A small helical protein that presents greasy side chains among charged ones poses a double problem for a binder, which must cover the nonpolar surface without leaving nearby charges short of partners. The target here was a carrier domain-containing protein from unclassified Acidobacteriota, and the binder was a nanobody. All structures and changes in binding came from computation, and none was checked by experiment.

Target sequence: MSSIEIEERVIAAIKKNGRLDSVPVGLDTTFDELKLESLAIICTVFDLEDTFNITIPDDAARNMRCVRDVVDGVAFLIASTPGLSVEGRN

Starting nanobody: QVQLVESGGGLVQAGGSLRLSCAASGSDISGDPAGWYRQAPGKQRELVAAIKTPRSIWYADSVKGRFTLSRDNAKNTVYLQMNSLKPEDTAVYYCNVGGDRSYWGQGTQVTVSS

Structure prediction before any mutation:
Amino acid sequence: MSSIEIEERVIAAIKKNGRLDSVPVGLDTTFDELKLESLAIICTVFDLEDTFNITIPDDAARNMRCVRDVVDGVAFLIASTPGLSVEGRN
Amino acid sequence: QVQLVESGGGLVQAGGSLRLSCAASGSDISGDPAGWYRQAPGKQRELVAAIKTPRSIWYADSVKGRFTLSRDNAKNTVYLQMNSLKPEDTAVYYCNVGGDRSYWGQGTQVTVSS
């Protein structure tokens, strides 16, 4: 899965859960700038776990501050857990 | 228009239990994410538990193992079972649905005395 495809899906999940349809969102946009509620952030994490068949540890999610952090974290987790998480949450 | 009514707060001794309820009216919330936040005096509001699906439930480290979030779709209600309560759990607890700033309850006070 390409870095660009990961970026596109991450931004879409953030915009959906944050109701940010008309807000510009790029790799260096921070979550503080977007004023996301914590529930929206957690739901975004859940959506990404489902989309990419990965498990995002809570401490990793807590340390993510901007879109780039999420894209990099997802790419790392995809590379680190090949083919193991198909049947649900680990 | 969704209206959320929180209940179940009160005064309890450390080590005790309370069950909070968040009853929704005006719309079915069964497909929506929901969460419980708390705000202690002088602190920022913090999310303590969240549910998106029956398999997607999150807890903050400070409450993990002690609090249990559940949902009863037939009653259009979200619950927070709070066990082994500590004085640091003292706060006003709020229910939120959909991550939308418009769908909040009024809050219910939980006070844990030592």

Numbering runs sequentially along each chain rather than following an antibody scheme. Edited residues always belong to the nanobody, and the residues they touch to the target. Each variant was built on the running best, initially the starting design, and compared with it.

The first variant had aspartate in place of Ile57, a CDR2 residue that grazed the target's Phe46. The edit was expected to reduce affinity. Aspartate made the same faint contact, so the contacts did not explain the loss.

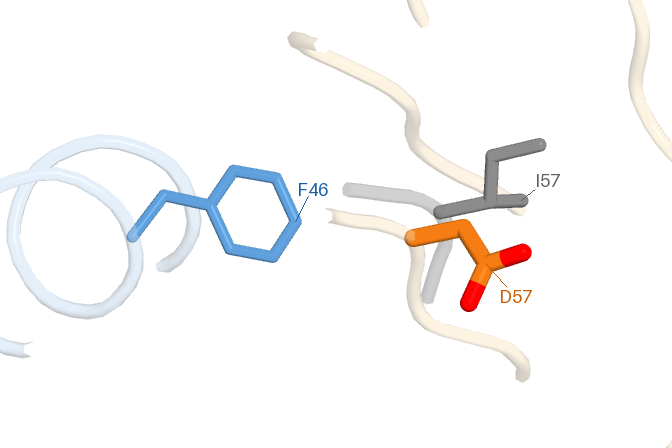
Aspartate in place of Ile57 near Phe46, with the old side chain gray, the new one orange and target residues blue. Dashes in these pictures mark polar contacts in a single prediction; a bond that most other predictions lack is treated as absent in the text.

Asparagine was tried in place of Lys52, which lay against Cys43 and Phe46 from CDR2 and formed a salt bridge with the target's Asp47. A weaker binder was expected. Asparagine hydrogen-bonded to Asp47 and the Cys43 backbone but no longer reached Phe46, and several contacts changed elsewhere. A short, neutral amide probably could not replace both lysine's charge and its long hydrocarbon stem.

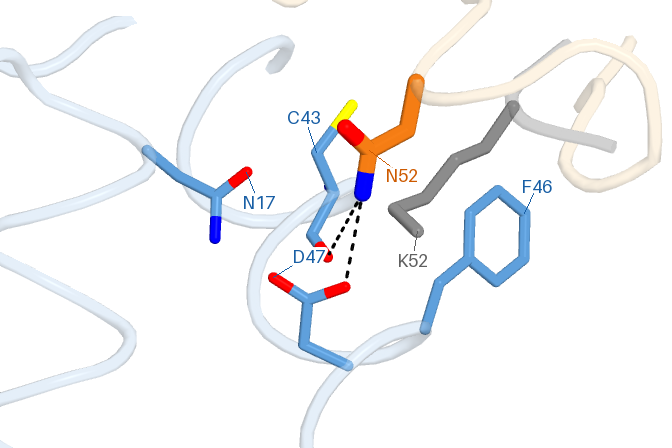
Asparagine in place of Lys52, with the target's Cys43, Phe46 and Asp47.

Histidine in place of Lys52 was then paired with tryptophan in place of Ser56, another CDR2 residue resting on Phe46. The pair was expected to reduce affinity greatly. No reliable binding arrangement emerged; losing lysine's charge may have contributed, but the edits could not be separated here.

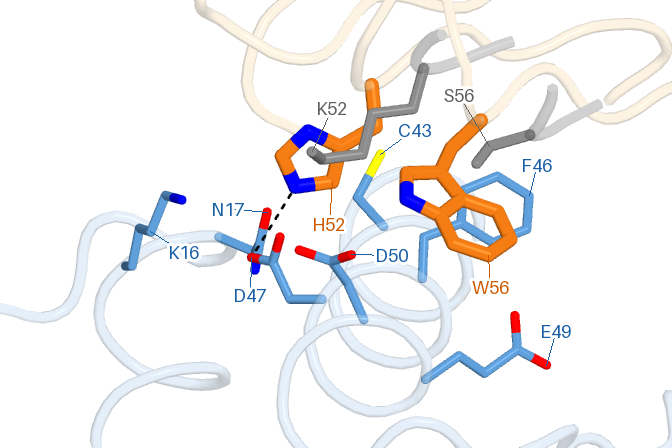
Histidine in place of Lys52 and tryptophan in place of Ser56, near the target's Phe46 and Asp47.

In CDR3, one variant combined glutamine in place of Asn96, leucine in place of Gly99 and arginine in place of Asp100. Asn96 had brushed Leu39 and Asp100 had brushed Arg19, while Gly99 had no lasting contact. Affinity was expected to stay about the same, and the edits were not kept. Yet Gln96 hydrogen-bonded to Glu37, Leu99 met Asn17, Leu39, Ala40 and Cys43, and Arg100 lay against Arg19. The cost of bringing two positive charges together may have offset the added contacts.

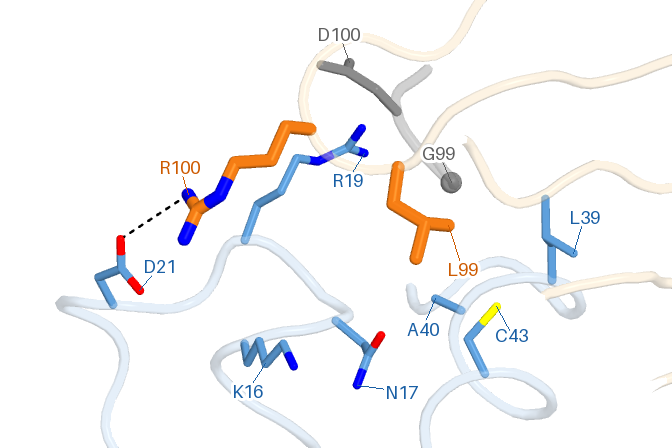
Leucine in place of Gly99 and arginine in place of Asp100, with the target's Asn17, Arg19, Leu39, Ala40 and Cys43.

Proline in place of Ile57 came with leucine in place of Asp100, altering the light contacts with Phe46 and Arg19. This variant was expected to bind more weakly. Neither new residue engaged the target steadily, and the nanobody's Arg55 took over from Ser56 on Phe46 while pairing with Glu49. Proline's restricted backbone may have disturbed CDR2.

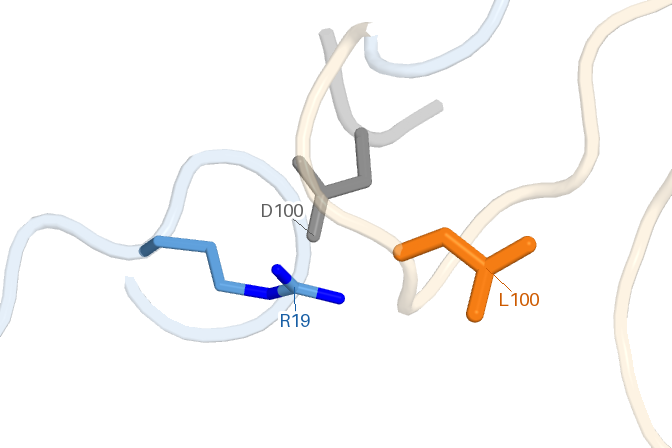
Leucine in place of Asp100 near the target's Arg19, with the old binder laid onto the new pose.

Another variant carried histidine in place of Arg55, phenylalanine in place of Ile57 and isoleucine in place of Gly99. Of the old residues, only Ile57 had a steady contact, its light touch on Phe46. The combination was expected to reduce affinity. None of the new side chains held on to the target, leaving the cause unclear.

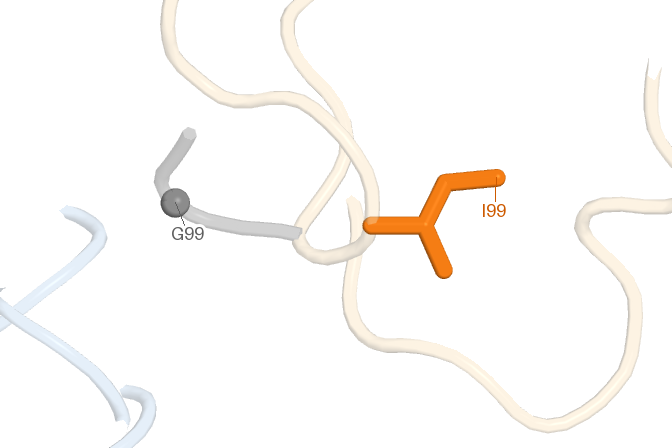
Isoleucine in place of Gly99, with the old binder laid onto the new pose and no target residue close enough to draw.

Threonine went in place of both Ile57 and Asp100, the residues skimming Phe46 and Arg19. The result was expected to be a weaker binder. Thr57 still skimmed Phe46, and Thr100 settled against Gly18. Every variant lacking Ile57 had lost ground, suggesting that it supported the nanobody's own structure.

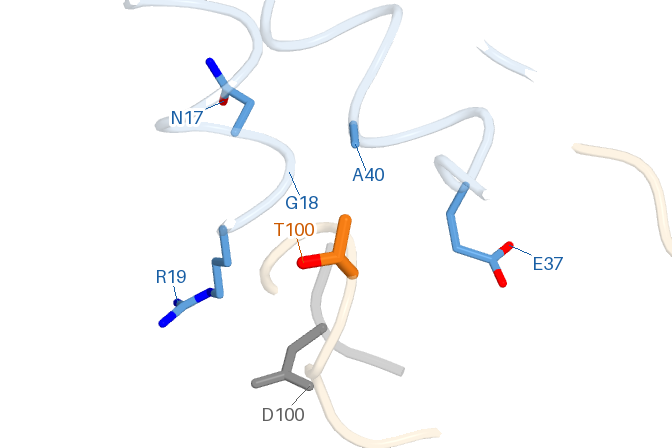
Threonine in place of Asp100, near the target's Gly18 and Arg19.

Tryptophan in place of Ser56, beside Phe46, was also examined alone. It was expected to reduce affinity. The indole covered Phe46 and extended to the target's Asp50, where it may have screened a carboxylate from water without offering a compensating charge.

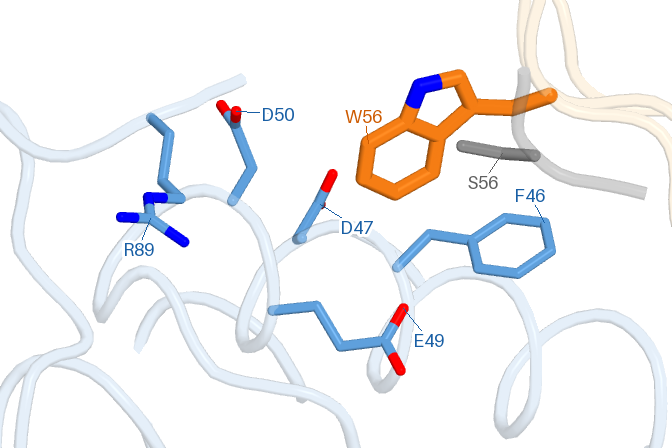
Tryptophan in place of Ser56, with the target's Phe46, Glu49 and Asp50.

Tryptophan in place of Ala50, in CDR2, accompanied glutamate in place of Asn96. Both old residues lay at the margin of Leu39, and Ala50 also grazed Ile42. A much weaker binder was expected. The complex could not be modelled with confidence. Crowding by the indole, or a new acid near the target's Glu37, could have been responsible.

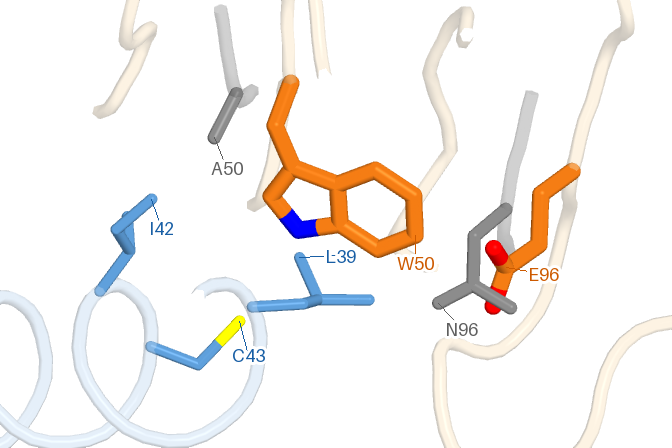
Tryptophan in place of Ala50 and glutamate in place of Asn96, with the target's Leu39, Ile42 and Cys43.

Glutamine was introduced in place of Gly98, a CDR3 residue in faint contact with Arg19 and Leu39. The edit was expected to enhance affinity, and this variant became the running best. Gln98 rested on Leu39, hydrogen-bonded to Arg19 and Glu37, and also bound Arg19 through its backbone. A flexible side chain apparently filled space that glycine had left empty.

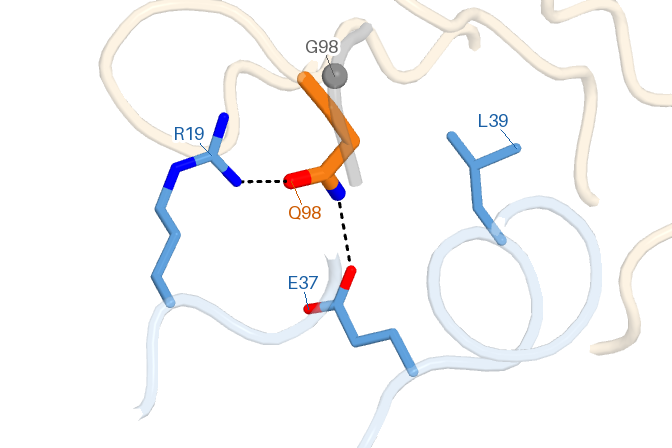
Glutamine in place of Gly98, with the target's Arg19, Glu37 and Leu39.

Tryptophan in place of Gly35 altered a CDR1 position that just reached Leu39. This was expected to reduce affinity sharply. No dependable pose was found, plausibly because Leu39 needed the room that glycine left.

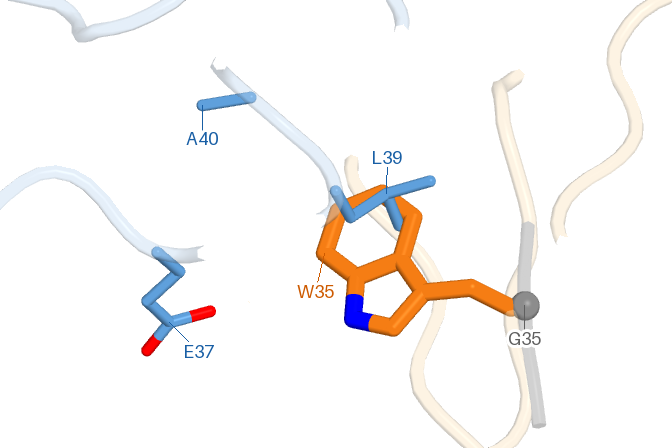
Tryptophan in place of Gly35 near the target's Leu39, with the variant laid onto the earlier pose.

Tryptophan in place of Gly35 was next combined with asparagine in place of Ser102, a CDR3 residue that brushed Glu37. This too was expected to be a far weaker binder. Trp35 pressed on Leu39, Asn102 made no steady contact, and the nanobody shifted, losing the hydrogen bond from its Tyr37 to the Leu39 backbone. The displacement again suggested crowding.

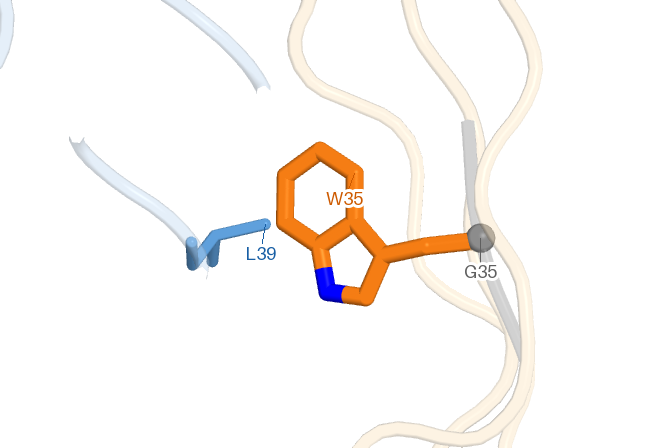
Tryptophan in place of Gly35 beside the target's Leu39, with the old binder laid onto the new pose.

One variant had arginine in place of Ser56, on Phe46, and serine in place of Asn96, which by then skimmed Glu37 and Leu39. It was expected to be a stronger binder and became the running best. Arg56 kept the Phe46 contact and added salt bridges to the target's Glu49 and Asp50, while Ser96 only brushed Leu39. Charge matching offered a likely explanation, although neither edit was tested alone.

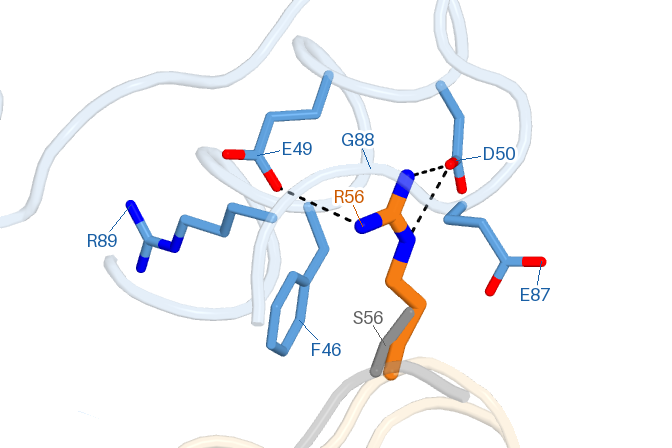
Arginine in place of Ser56, with the target's Phe46, Glu49 and Asp50.

CDR3 then received leucine in place of Gln98, isoleucine in place of Gly99 and glycine in place of Arg101. In the running best, Gln98 lay on Leu39, the Gly99 backbone hydrogen-bonded to Arg19, and Arg101 grazed Arg19. Together the edits were expected to enhance affinity, and all were carried forward. Leu98 nestled against Arg19 and Ala40, the backbones of Leu98 and Ile99 both bonded to Arg19, and Gly101 stayed marginal. Better nonpolar packing and one less positive charge near Arg19 may each have helped.

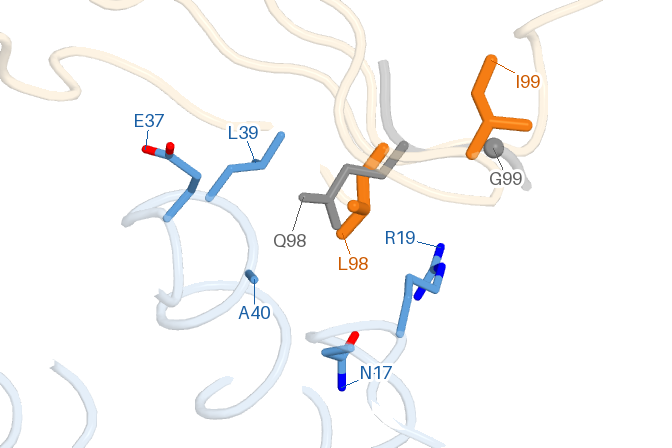
Leucine in place of Gln98 and isoleucine in place of Gly99, with the target's Arg19, Leu39 and Ala40.

Leucine in place of Gly35, histidine in place of Arg56 and phenylalanine in place of Leu98 changed all three loops, at sites facing Leu39, the Phe46 region, and Arg19 with Ala40, respectively. Affinity was expected to fall steeply. No credible pose remained, and either added bulk or lost salt bridges could have been the cause.

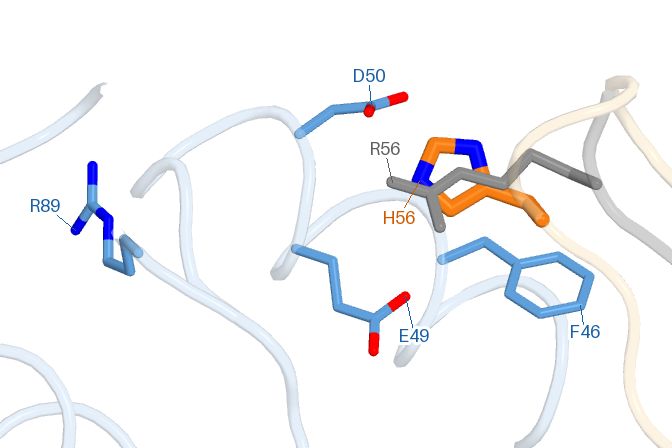
Histidine in place of Arg56, with the target's Phe46, Glu49 and Asp50.

Phenylalanine in place of Pro33, a CDR1 residue resting on Cys43, was joined by methionine in place of Lys52 and leucine in place of Arg56, both of which paired with target acids around Phe46. The set was expected to reduce affinity severely. The complex could not be placed reliably, perhaps because neither cation remained to meet those acids.

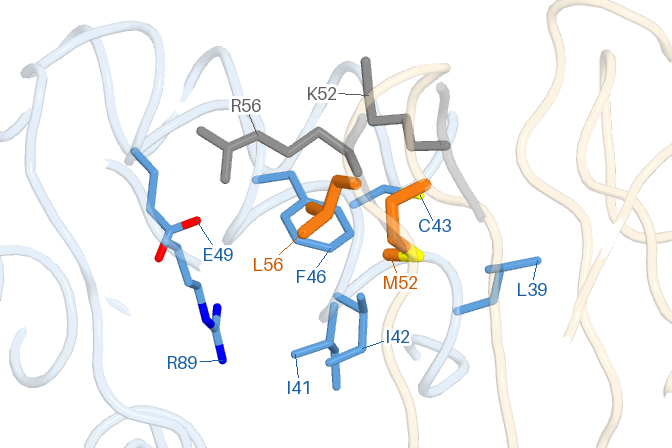
Methionine in place of Lys52 and leucine in place of Arg56 near the target's Cys43, Phe46 and Glu49, with the variant laid onto the earlier pose.

Arginine in place of Gly35, isoleucine in place of Arg56 and tyrosine in place of Ser102 altered the light contact with Leu39, the salt bridges beside Phe46 and the light contact with Glu37. The expectation was a much weaker binder. The docking was again uncertain, consistent with crowding at position 35, though no edit was isolated.

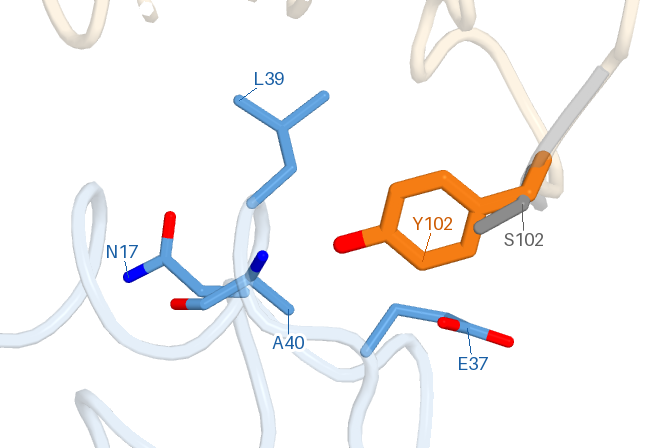
Tyrosine in place of Ser102 near the target's Glu37 and Leu39, with the variant laid onto the earlier pose.

Within CDR2, tyrosine in place of the salt-bridging Arg56 was paired with methionine in place of Tyr59, which grazed the target's Asp58. These edits were expected to reduce affinity. Tyr56 retained Phe46 and hydrogen-bonded to Asp50, while Met59 had no lasting contact. A neutral hydroxyl was probably a poor exchange for arginine's charge.

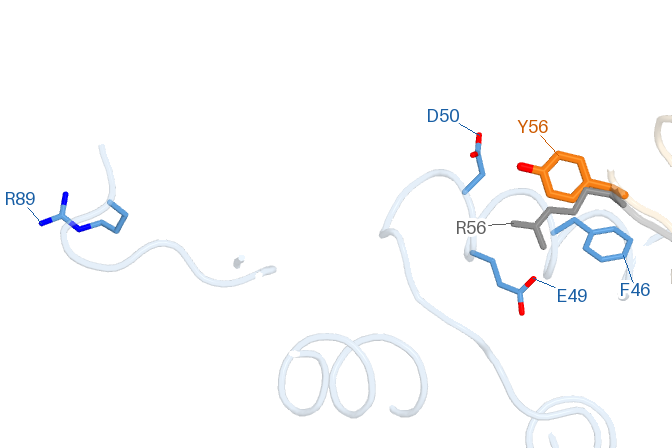
Tyrosine in place of Arg56, with the target's Phe46, Glu49 and Asp50.

Tyrosine was tried in place of Leu98, which lay against Arg19 and Ala40. It was expected to reduce affinity greatly. Tyr98 hydrogen-bonded to the backbones of Asn17 and Gly18 but lost the backbone bond to Arg19. Farther away, the nanobody's Arg56 switched from the target's Asp50 to its Asp58, and Trp58 lost its hydrogen bond to that residue. The ring seemed too bulky to fit without disturbing the wider interface.

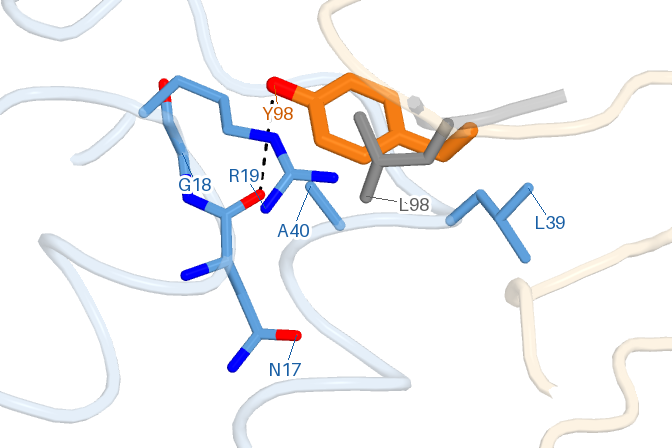
Tyrosine in place of Leu98, with the target's Asn17, Gly18, Arg19 and Ala40.

The best design overall carried Arg56, Ser96, Leu98, Ile99 and Gly101. It was expected to be a far stronger binder than the starting nanobody, and its interface was modelled with confidence.

Final nanobody: QVQLVESGGGLVQAGGSLRLSCAASGSDISGDPAGWYRQAPGKQRELVAAIKTPRRIWYADSVKGRFTLSRDNAKNTVYLQMNSLKPEDTAVYYCSVLIDGSYWGQGTQVTVSS

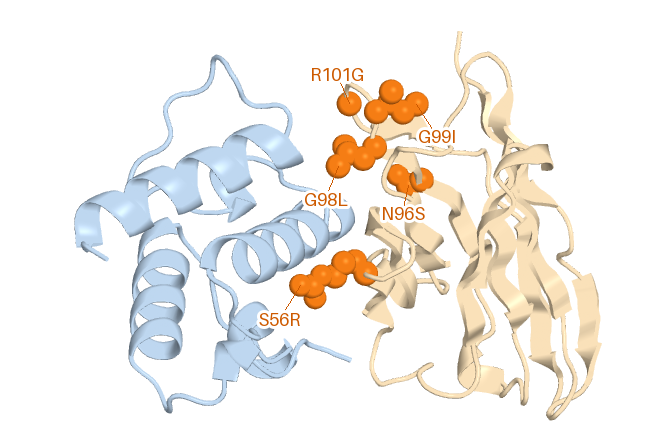
The final complex, with the target pale blue, the binder pale orange and the side chains that differ from the start as orange spheres.

The predictions favored a binder that covered the target's Ile42, Cys43 and Phe46 with Pro33, Trp58 and the stems of Lys52 and Arg56, whose positive tips met the target's Asp47, Glu49 and Asp50. The nanobody's framework supplied the rest of the base, with Tyr37 and Leu47 on the target's Ser38 and Leu39, Arg45 and Trp104 at its Glu37, and Lys64 at its Asp58. In CDR3 they favored a medium-sized, nonaromatic side chain at position 98 and backbone hydrogen bonds to the target's Arg19. They argued for keeping the nanobody's Gly35 and Ile57, and against aromatic bulk at 98 or giving up positive charge at 52 and 56. Extra contacts alone did not ensure a predicted gain.